Interviewer: The target is the bacterial ribonuclease VapC: MRLWILDTDTLSLFLHGEPNVCQRVSRVVPDELAVAIITVEEVLTGWYAEVRRARRDEQLVRAYAALQQAVEFFRFVRILPFNQDAVRRYHELRRQHRRVGTNDLRIAAIAMEHLGIVVTRNEGDFGVVEGLVTEDWSTLSE

The starting binder is a nanobody: QVQLVESGGGLVQAEGSLRLSCLVSGDISNVFFMGWYRQAPGKQREFVARIMSVGSIAYADSVRGRFTISKDNSKKTLYLQMGSLQPEDTAVYYCRLWSRTDYWGQGTQVTVSS

Modelled complex:
């Protein structure tokens, strides 16, 4: 069974209803989708920040609605752990790719341990990792 | 267990309207989104519209402005109001509940004649 691991940017596009991402999700079932725990951390951190920055009631309502939507999505897909095997692979990747961000390498390590496909628009960071498969769902394929 | 029954399909002339219904039986407390998809002969099943539990709505570009998705939680019914129908909208239309268990209806045929 193929496993698609959505990064933060792709997940945001899906939750906002970007048509290309929604069309690609139509080809998969929930069991084929996952997020790394790193993505959960990034999404929650971002919406906590938006809640704290809200100056008006409508901004606050919108920020909490988005946080709720993300939390509900996380109940329906696999959340992949950053465990000891992922830590070991992360350190191997870090030695090889000192310029790639820490969170991207942690996601890559998790993805490689699960033989998963990272769904991202950031080929620049993920593309340098040998053996990692990526896809960009923001562009219509075929 | 959950079952989905679509209704409201049929033959309609171009520029006409139809309203599809999807009656849901069973427990829907853990559904992330509900949606409509369609499949024309010889084509892949394609996304039409979805509505999330928190009310967020998305449409395929080909139907935006002509179709409206809605739900009635008290009747456990998902709707698709289709306006300005064109022959290219001819397809079998499917209701979907996206949850841990993926649920699809049997489909309802929509045929738009010129």

Numbering each chain sequentially, with no antibody scheme, where do they meet?

Designer: On a largely helical site, spanning target F14 to L33 and Q68 to V77. All three binding loops (CDRs) and some framework residues take part. The structures and binding outcomes here are predictions, with no measurements behind them.

Interviewer: In CDR1, F32 rests on target L15, E72, F73 and F76. In CDR3, R96 hydrogen-bonds to the target's V28 backbone, S99 grazes target P30 and F76, and D102 meets target V29 and P30. Does F32H+R96Y+S99A+D102F make a weaker binder?

Designer: Yes, far weaker by prediction, so the starting design remains the current lead. The variant cannot be placed reliably, leaving its contacts unknown. Lost nonpolar packing or a lost backbone bond could contribute, but no edit is isolated.

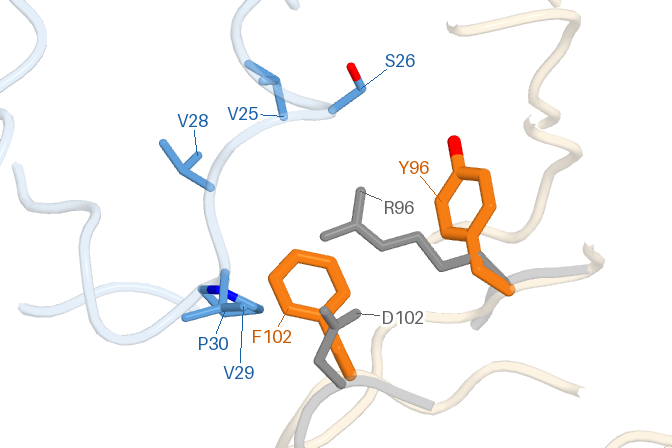
D102F and R96Y are laid onto the earlier pose beside target V25, S26, V28, V29 and P30, with old side chains gray, new ones orange and target residues blue. Each close-up shows one of several predicted models, with close polar atoms joined by dashes; only those that persist from model to model count as bonds in the text.

Interviewer: M52 in CDR2 touches target F14, L15 and Q69. Where does M52L land relative to the current lead?

Designer: Above it in predicted binding, and the edit is kept. Leucine retains only target Q69, so the contacts don't explain the gain. Perhaps its branched, less flexible side chain fits more readily.

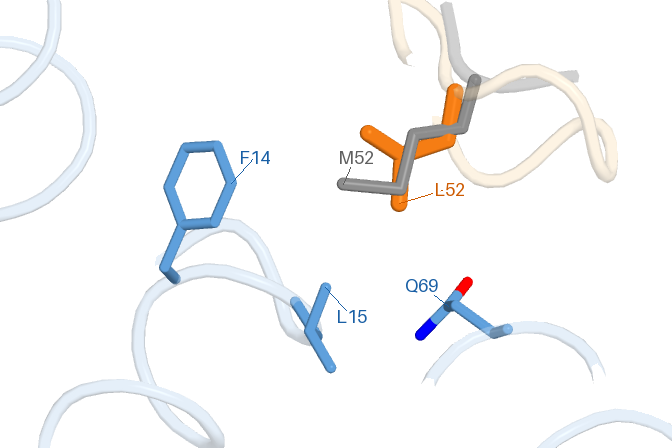
M52L is shown with target F14, L15 and Q69.

Interviewer: Next door, S53 hydrogen-bonds to target E72. Is binding worse or better with S53N?

Designer: Neither; computed binding is about unchanged, and serine stays. Asparagine only brushes target E72, suggesting that this bond contributes little here.

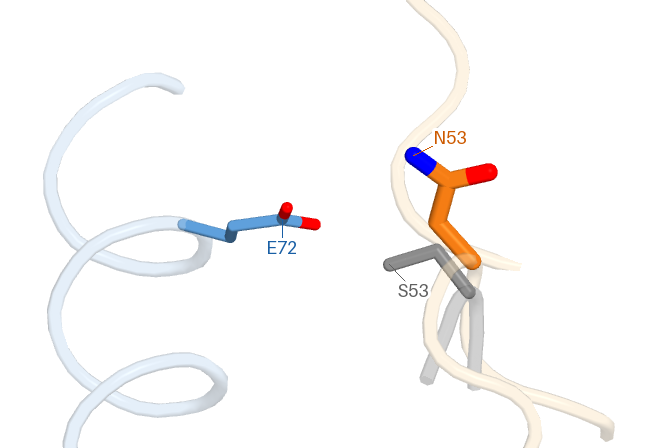
S53N is shown beside target E72.

Interviewer: V31 in CDR1 grazes target F76. In CDR2, R50 bonds to the backbone of target F14 and L15, and L52 meets target Q69. W98 in CDR3 lies against target P30 and L33. After V31W+R50F+L52F+W98I, does the binder attach better?

Designer: No, it is predicted to attach far less well, and the pose shifts. W31 still grazes target F76, F50 meets target C22, Q23 and S26, F52 meets target F14, C22 and V25, and I98 meets target S26. Binder F32 leaves target L15 and E72. Together, these size changes probably disrupt the original fit.

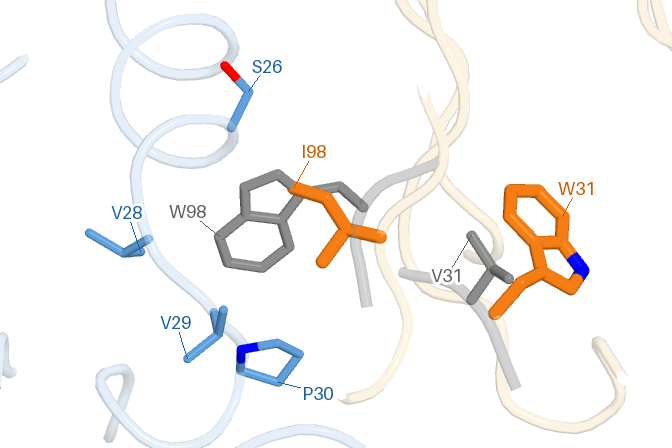
W98I and V31W appear with target S26, V28, V29 and P30, the old binder laid onto the new pose.

Interviewer: V54 in CDR2 sits against target Q68 and Q69. True or false: V54L would cost some binding.

Designer: False; it gains predicted binding and joins M52L in the current lead. Leucine keeps both partners, while binder F33 gains target V25 and binder W98 gains target F76. The longer side chain may help the whole interface settle.

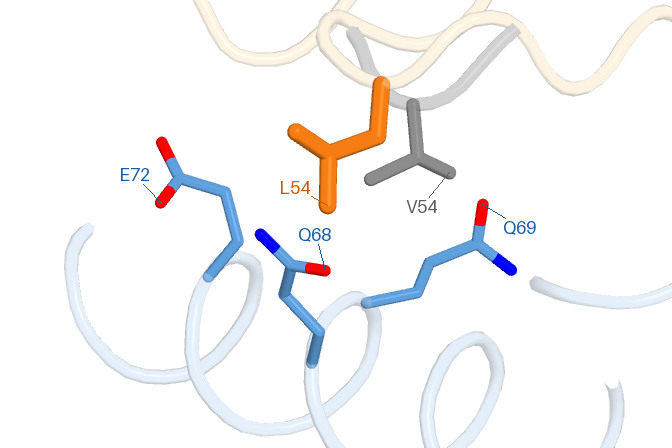
V54L is shown with target Q68, Q69 and E72.

Interviewer: W98 now covers target P30, L33 and F76. True or false: with W98N, the binder no longer binds as well as the current lead.

Designer: True, it is expected to bind far less well. Asparagine just skims target P30, binder F32 loses target L15, and binder F33 loses target F14 and V25. A small polar amide probably cannot replace a broad ring on this nonpolar patch.

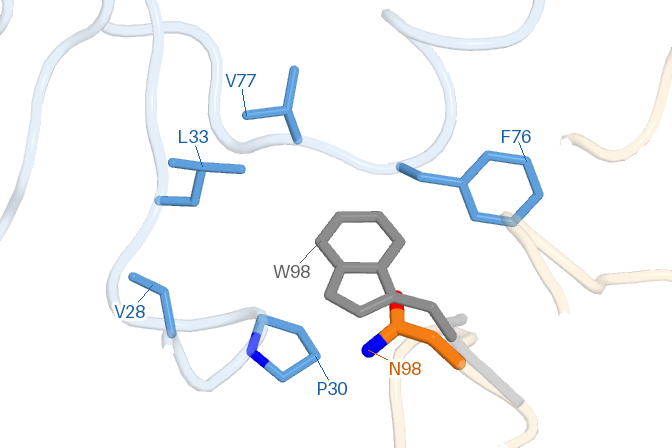
W98N is shown among target V28, P30, L33, F76 and V77.

Interviewer: In CDR2, L52 meets target Q69, S56 grazes target L15 and Q69, and Y59 grazes target P19. R100 in CDR3 bonds to the target's R75 backbone. Does L52E+S56E+Y59H+R100E weaken the binder?

Designer: Yes, modelled binding is much weaker. E52 hydrogen-bonds to target Q69, E56 and H59 remain marginal, and E100 loses the backbone bond. Binder F32 and F33 also lose packing. Taking water away from new carboxylates may be costly, though the edits cannot be judged separately.

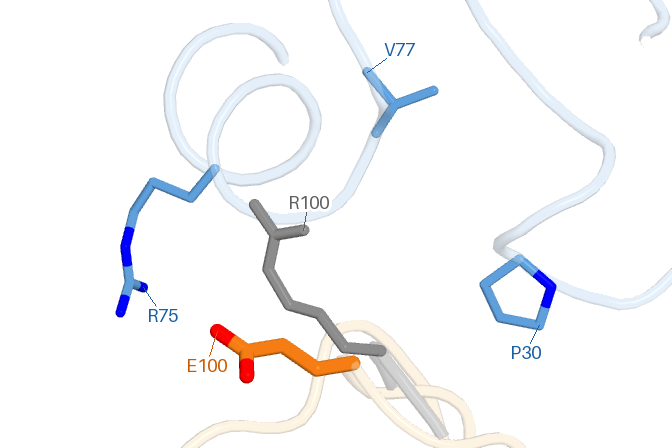
R100E is shown with target P30, R75 and V77.

Interviewer: Y59 has only that light touch on target P19. Where does Y59W land against the current lead?

Designer: On par in the predictions, so tyrosine stays. Tryptophan hardly reaches target P19 either, so the extra ring probably has little to engage.

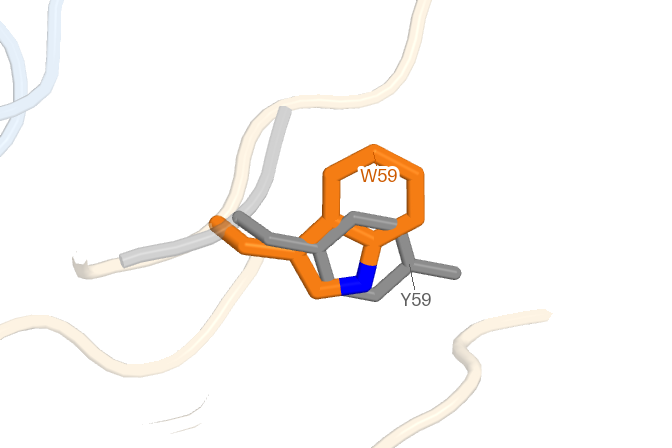
Y59W is shown with no target residue close enough to draw.

Interviewer: L54 lies along target Q68 and Q69. Is binding worse or better with L54Y?

Designer: Worse, as computed. Tyrosine contacts target Q68 and E72, hydrogen-bonding to the latter, but gives up target Q69, and binder F33 loses target V25. The rigid ring may be too bulky where leucine fits, despite the added bond.

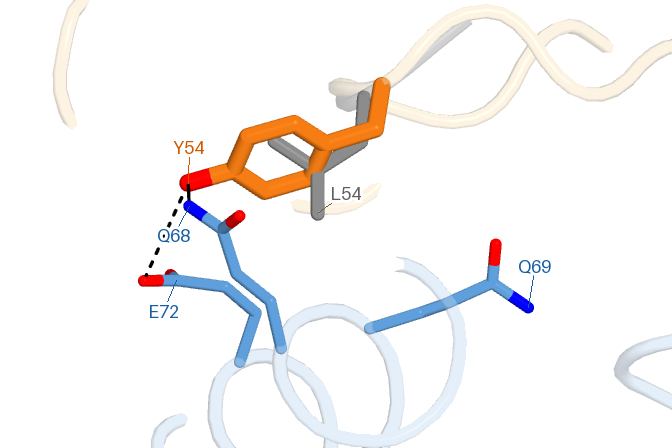
L54Y is shown with target Q68, Q69 and E72.

Interviewer: L52 leans on target Q69. After the reversal L52M, does the binder attach better than before?

Designer: No, it is predicted to attach less well. Methionine regains target F14 and L15, while binder F33 loses target V25. This agrees with the earlier comparison: touching more residues need not mean fitting better.

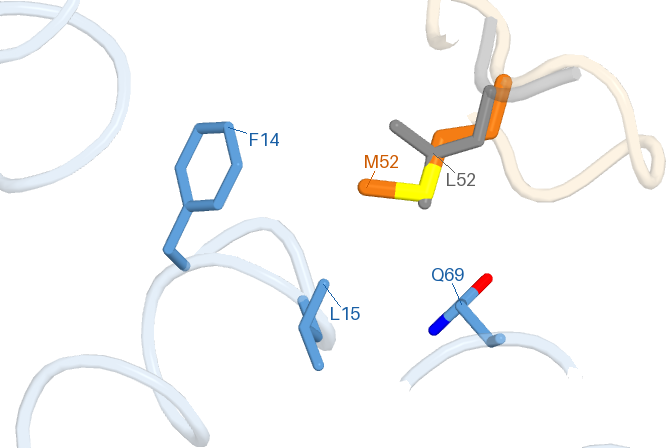
L52M is shown with target F14, L15 and Q69.

Interviewer: True or false: L52G, removing the side chain that meets target Q69, would cost some binding.

Designer: True, predicted binding falls. Glycine makes no lasting contact, binder F33 loses target V25, and binder W98 trades target F76 for F73. Leucine probably fills space and steadies the loop as glycine cannot.

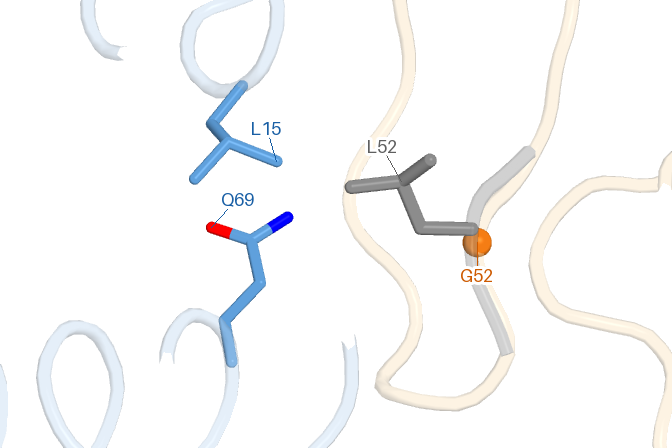
L52G is shown beside target L15 and Q69.

Interviewer: F32 rests on target L15, E72, F73 and F76, L52 on target Q69, and W98 on target P30, L33 and F76, while S99 grazes target P30 and F76. True or false: with F32S+L52A+W98L+S99T, binding no longer matches the current lead's.

Designer: True, it is computed to be far poorer. All four new residues make only glancing contacts, although binder S53 and S56 gain hydrogen bonds to target E72 and Q69, respectively. Those bonds probably cannot repay the combined loss of nonpolar bulk.

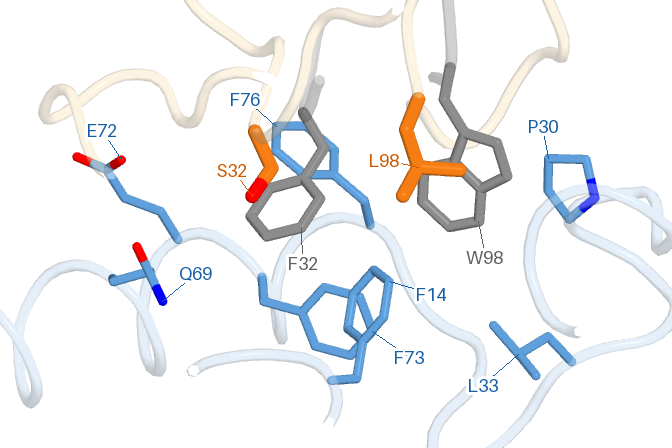
F32S and W98L are shown with target F14, P30, L33, Q69, E72, F73 and F76.

Interviewer: F33 in CDR1 presses against target F14 and V25. Does F33S make a weaker binder?

Designer: Yes, weaker by prediction. Serine has no persistent contact, and binder F32 loses target L15. New contacts form elsewhere, including binder W98 with target F14, but apparently do not replace the ring's cover of nonpolar surface.

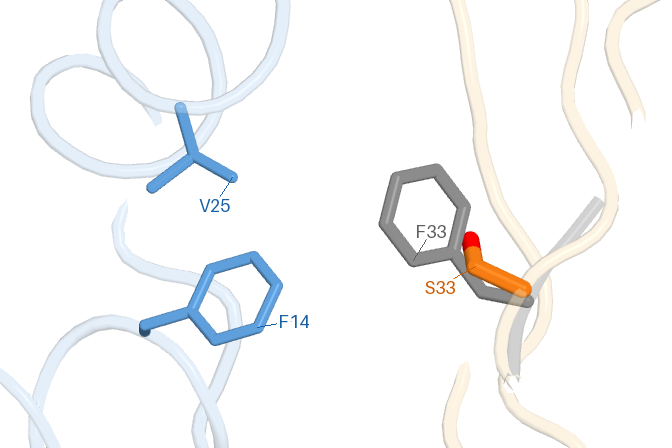
F33S is shown with target F14 and V25.

Interviewer: In the current lead, S53 only brushes target E72, and S99 grazes target P30 and F76. I57 in CDR2 and T101 in CDR3 have no stable contacts. Where does S53N+I57E+S99G+T101G land?

Designer: Above the current lead in predicted binding, so all four edits carry forward. N53 hydrogen-bonds to target Q69 and E72, E57 makes no lasting contact, and both glycines touch lightly. Binder W98 gains target V29 and a bond to the target's V28 backbone but loses target F76, while binder N30 releases target R75 and F76. The glycines may let CDR3 reseat. S53N alone was neutral in an earlier design, so no single edit earns the credit.

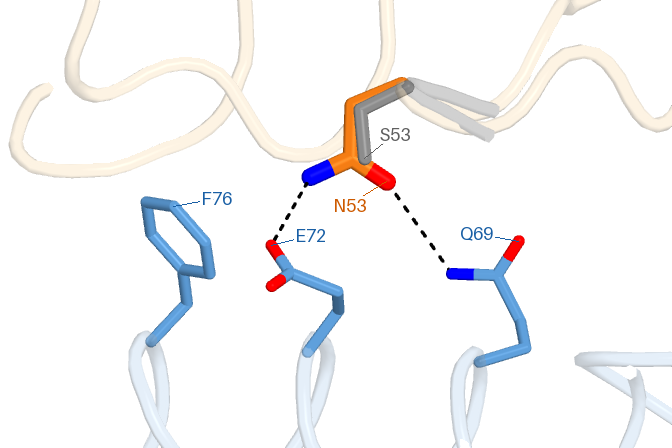
S53N is shown with target Q69, E72 and F76.

Interviewer: F33 meets target F14 and V25, and N53 bonds to target Q69 and E72. W98 holds target V28, V29, P30 and L33, and D102 touches target V29 and P30. Is binding worse or better with F33W+N53D+W98F+D102N?

Designer: Far worse, as modelled. W33 keeps only target F14, and D53 loses both bonds, perhaps repelled by target E72. F98 keeps the packing but loses the backbone bond, plausibly because it lacks tryptophan's ring NH. N102 retains its partners. Each edit's share is unknown.

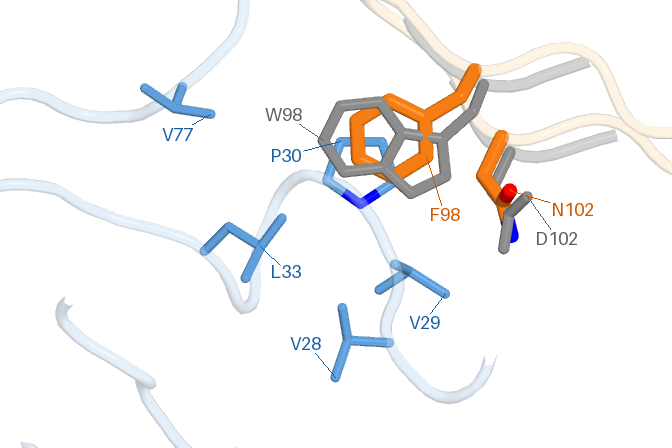
W98F and D102N are shown with target V28, V29, P30, L33 and V77.

Interviewer: L52 still rests against target Q69. After L52T, does the binder attach better?

Designer: No, it is expected to attach less well. Threonine hydrogen-bonds to target Q69, but binder F32 loses target F14, L15 and Q69, even as binder F33 and W98 gain contacts. Leucine's shape may support the nearby rings better than a short polar side chain does.

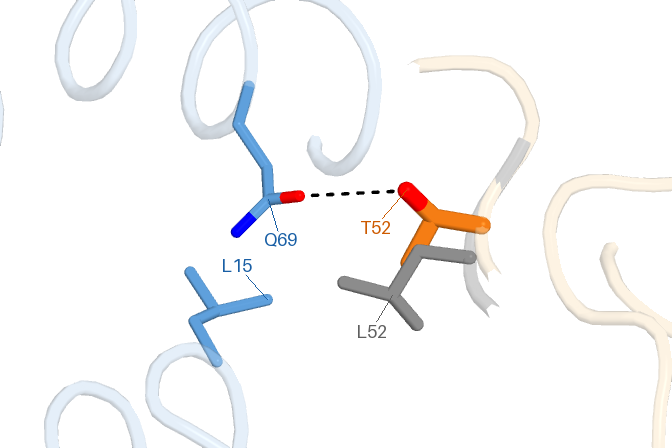
L52T is shown beside target L15 and Q69.

Interviewer: Which design comes out best overall?

Designer: The one carrying M52L+S53N+V54L+I57E+S99G+T101G. It is predicted to bind far better than the start, with a confidently modelled interface. Its sequence is: QVQLVESGGGLVQAEGSLRLSCLVSGDISNVFFMGWYRQAPGKQREFVARILNLGSEAYADSVRGRFTISKDNSKKTLYLQMGSLQPEDTAVYYCRLWGRGDYWGQGTQVTVSS

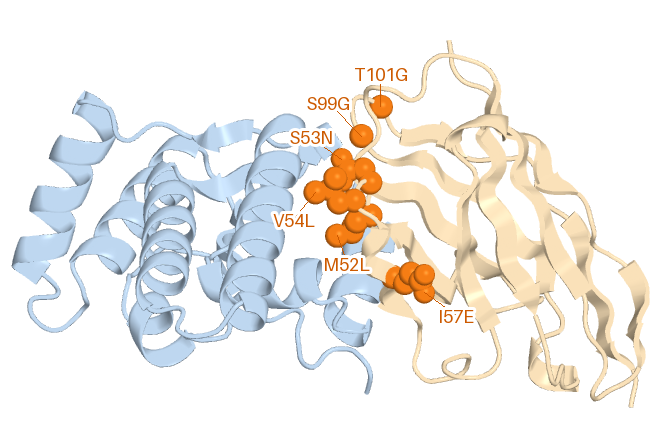
The whole final complex shows the target in pale blue and the binder in pale orange, with side chains that differ from the start as orange spheres.

Interviewer: What does this target want from a binder?

Designer: The predictions favor aromatic rings over its nonpolar surface. Binder W98 covers target V29, P30 and L33, and binder F33 covers target F14 and V25; single edits support both. Binder F32 spans target F14, L15, F73 and F76, though it is only ever changed alongside other positions.

Near target Q69, they favor leucine: over methionine, glycine and threonine at binder position 52, and over valine and tyrosine at 54. N53, E57, G99 and G101 are favored as a set. Binder R50, R96 and R100 bond to the target's backbone, and variants replacing them fare badly, always with other edits present. Binder position 59 accepts tyrosine or tryptophan.

The predictions argue against shrinking the central rings, adding several acidic residues at the interface together, and trading well-fitted nonpolar packing for an extra hydrogen bond.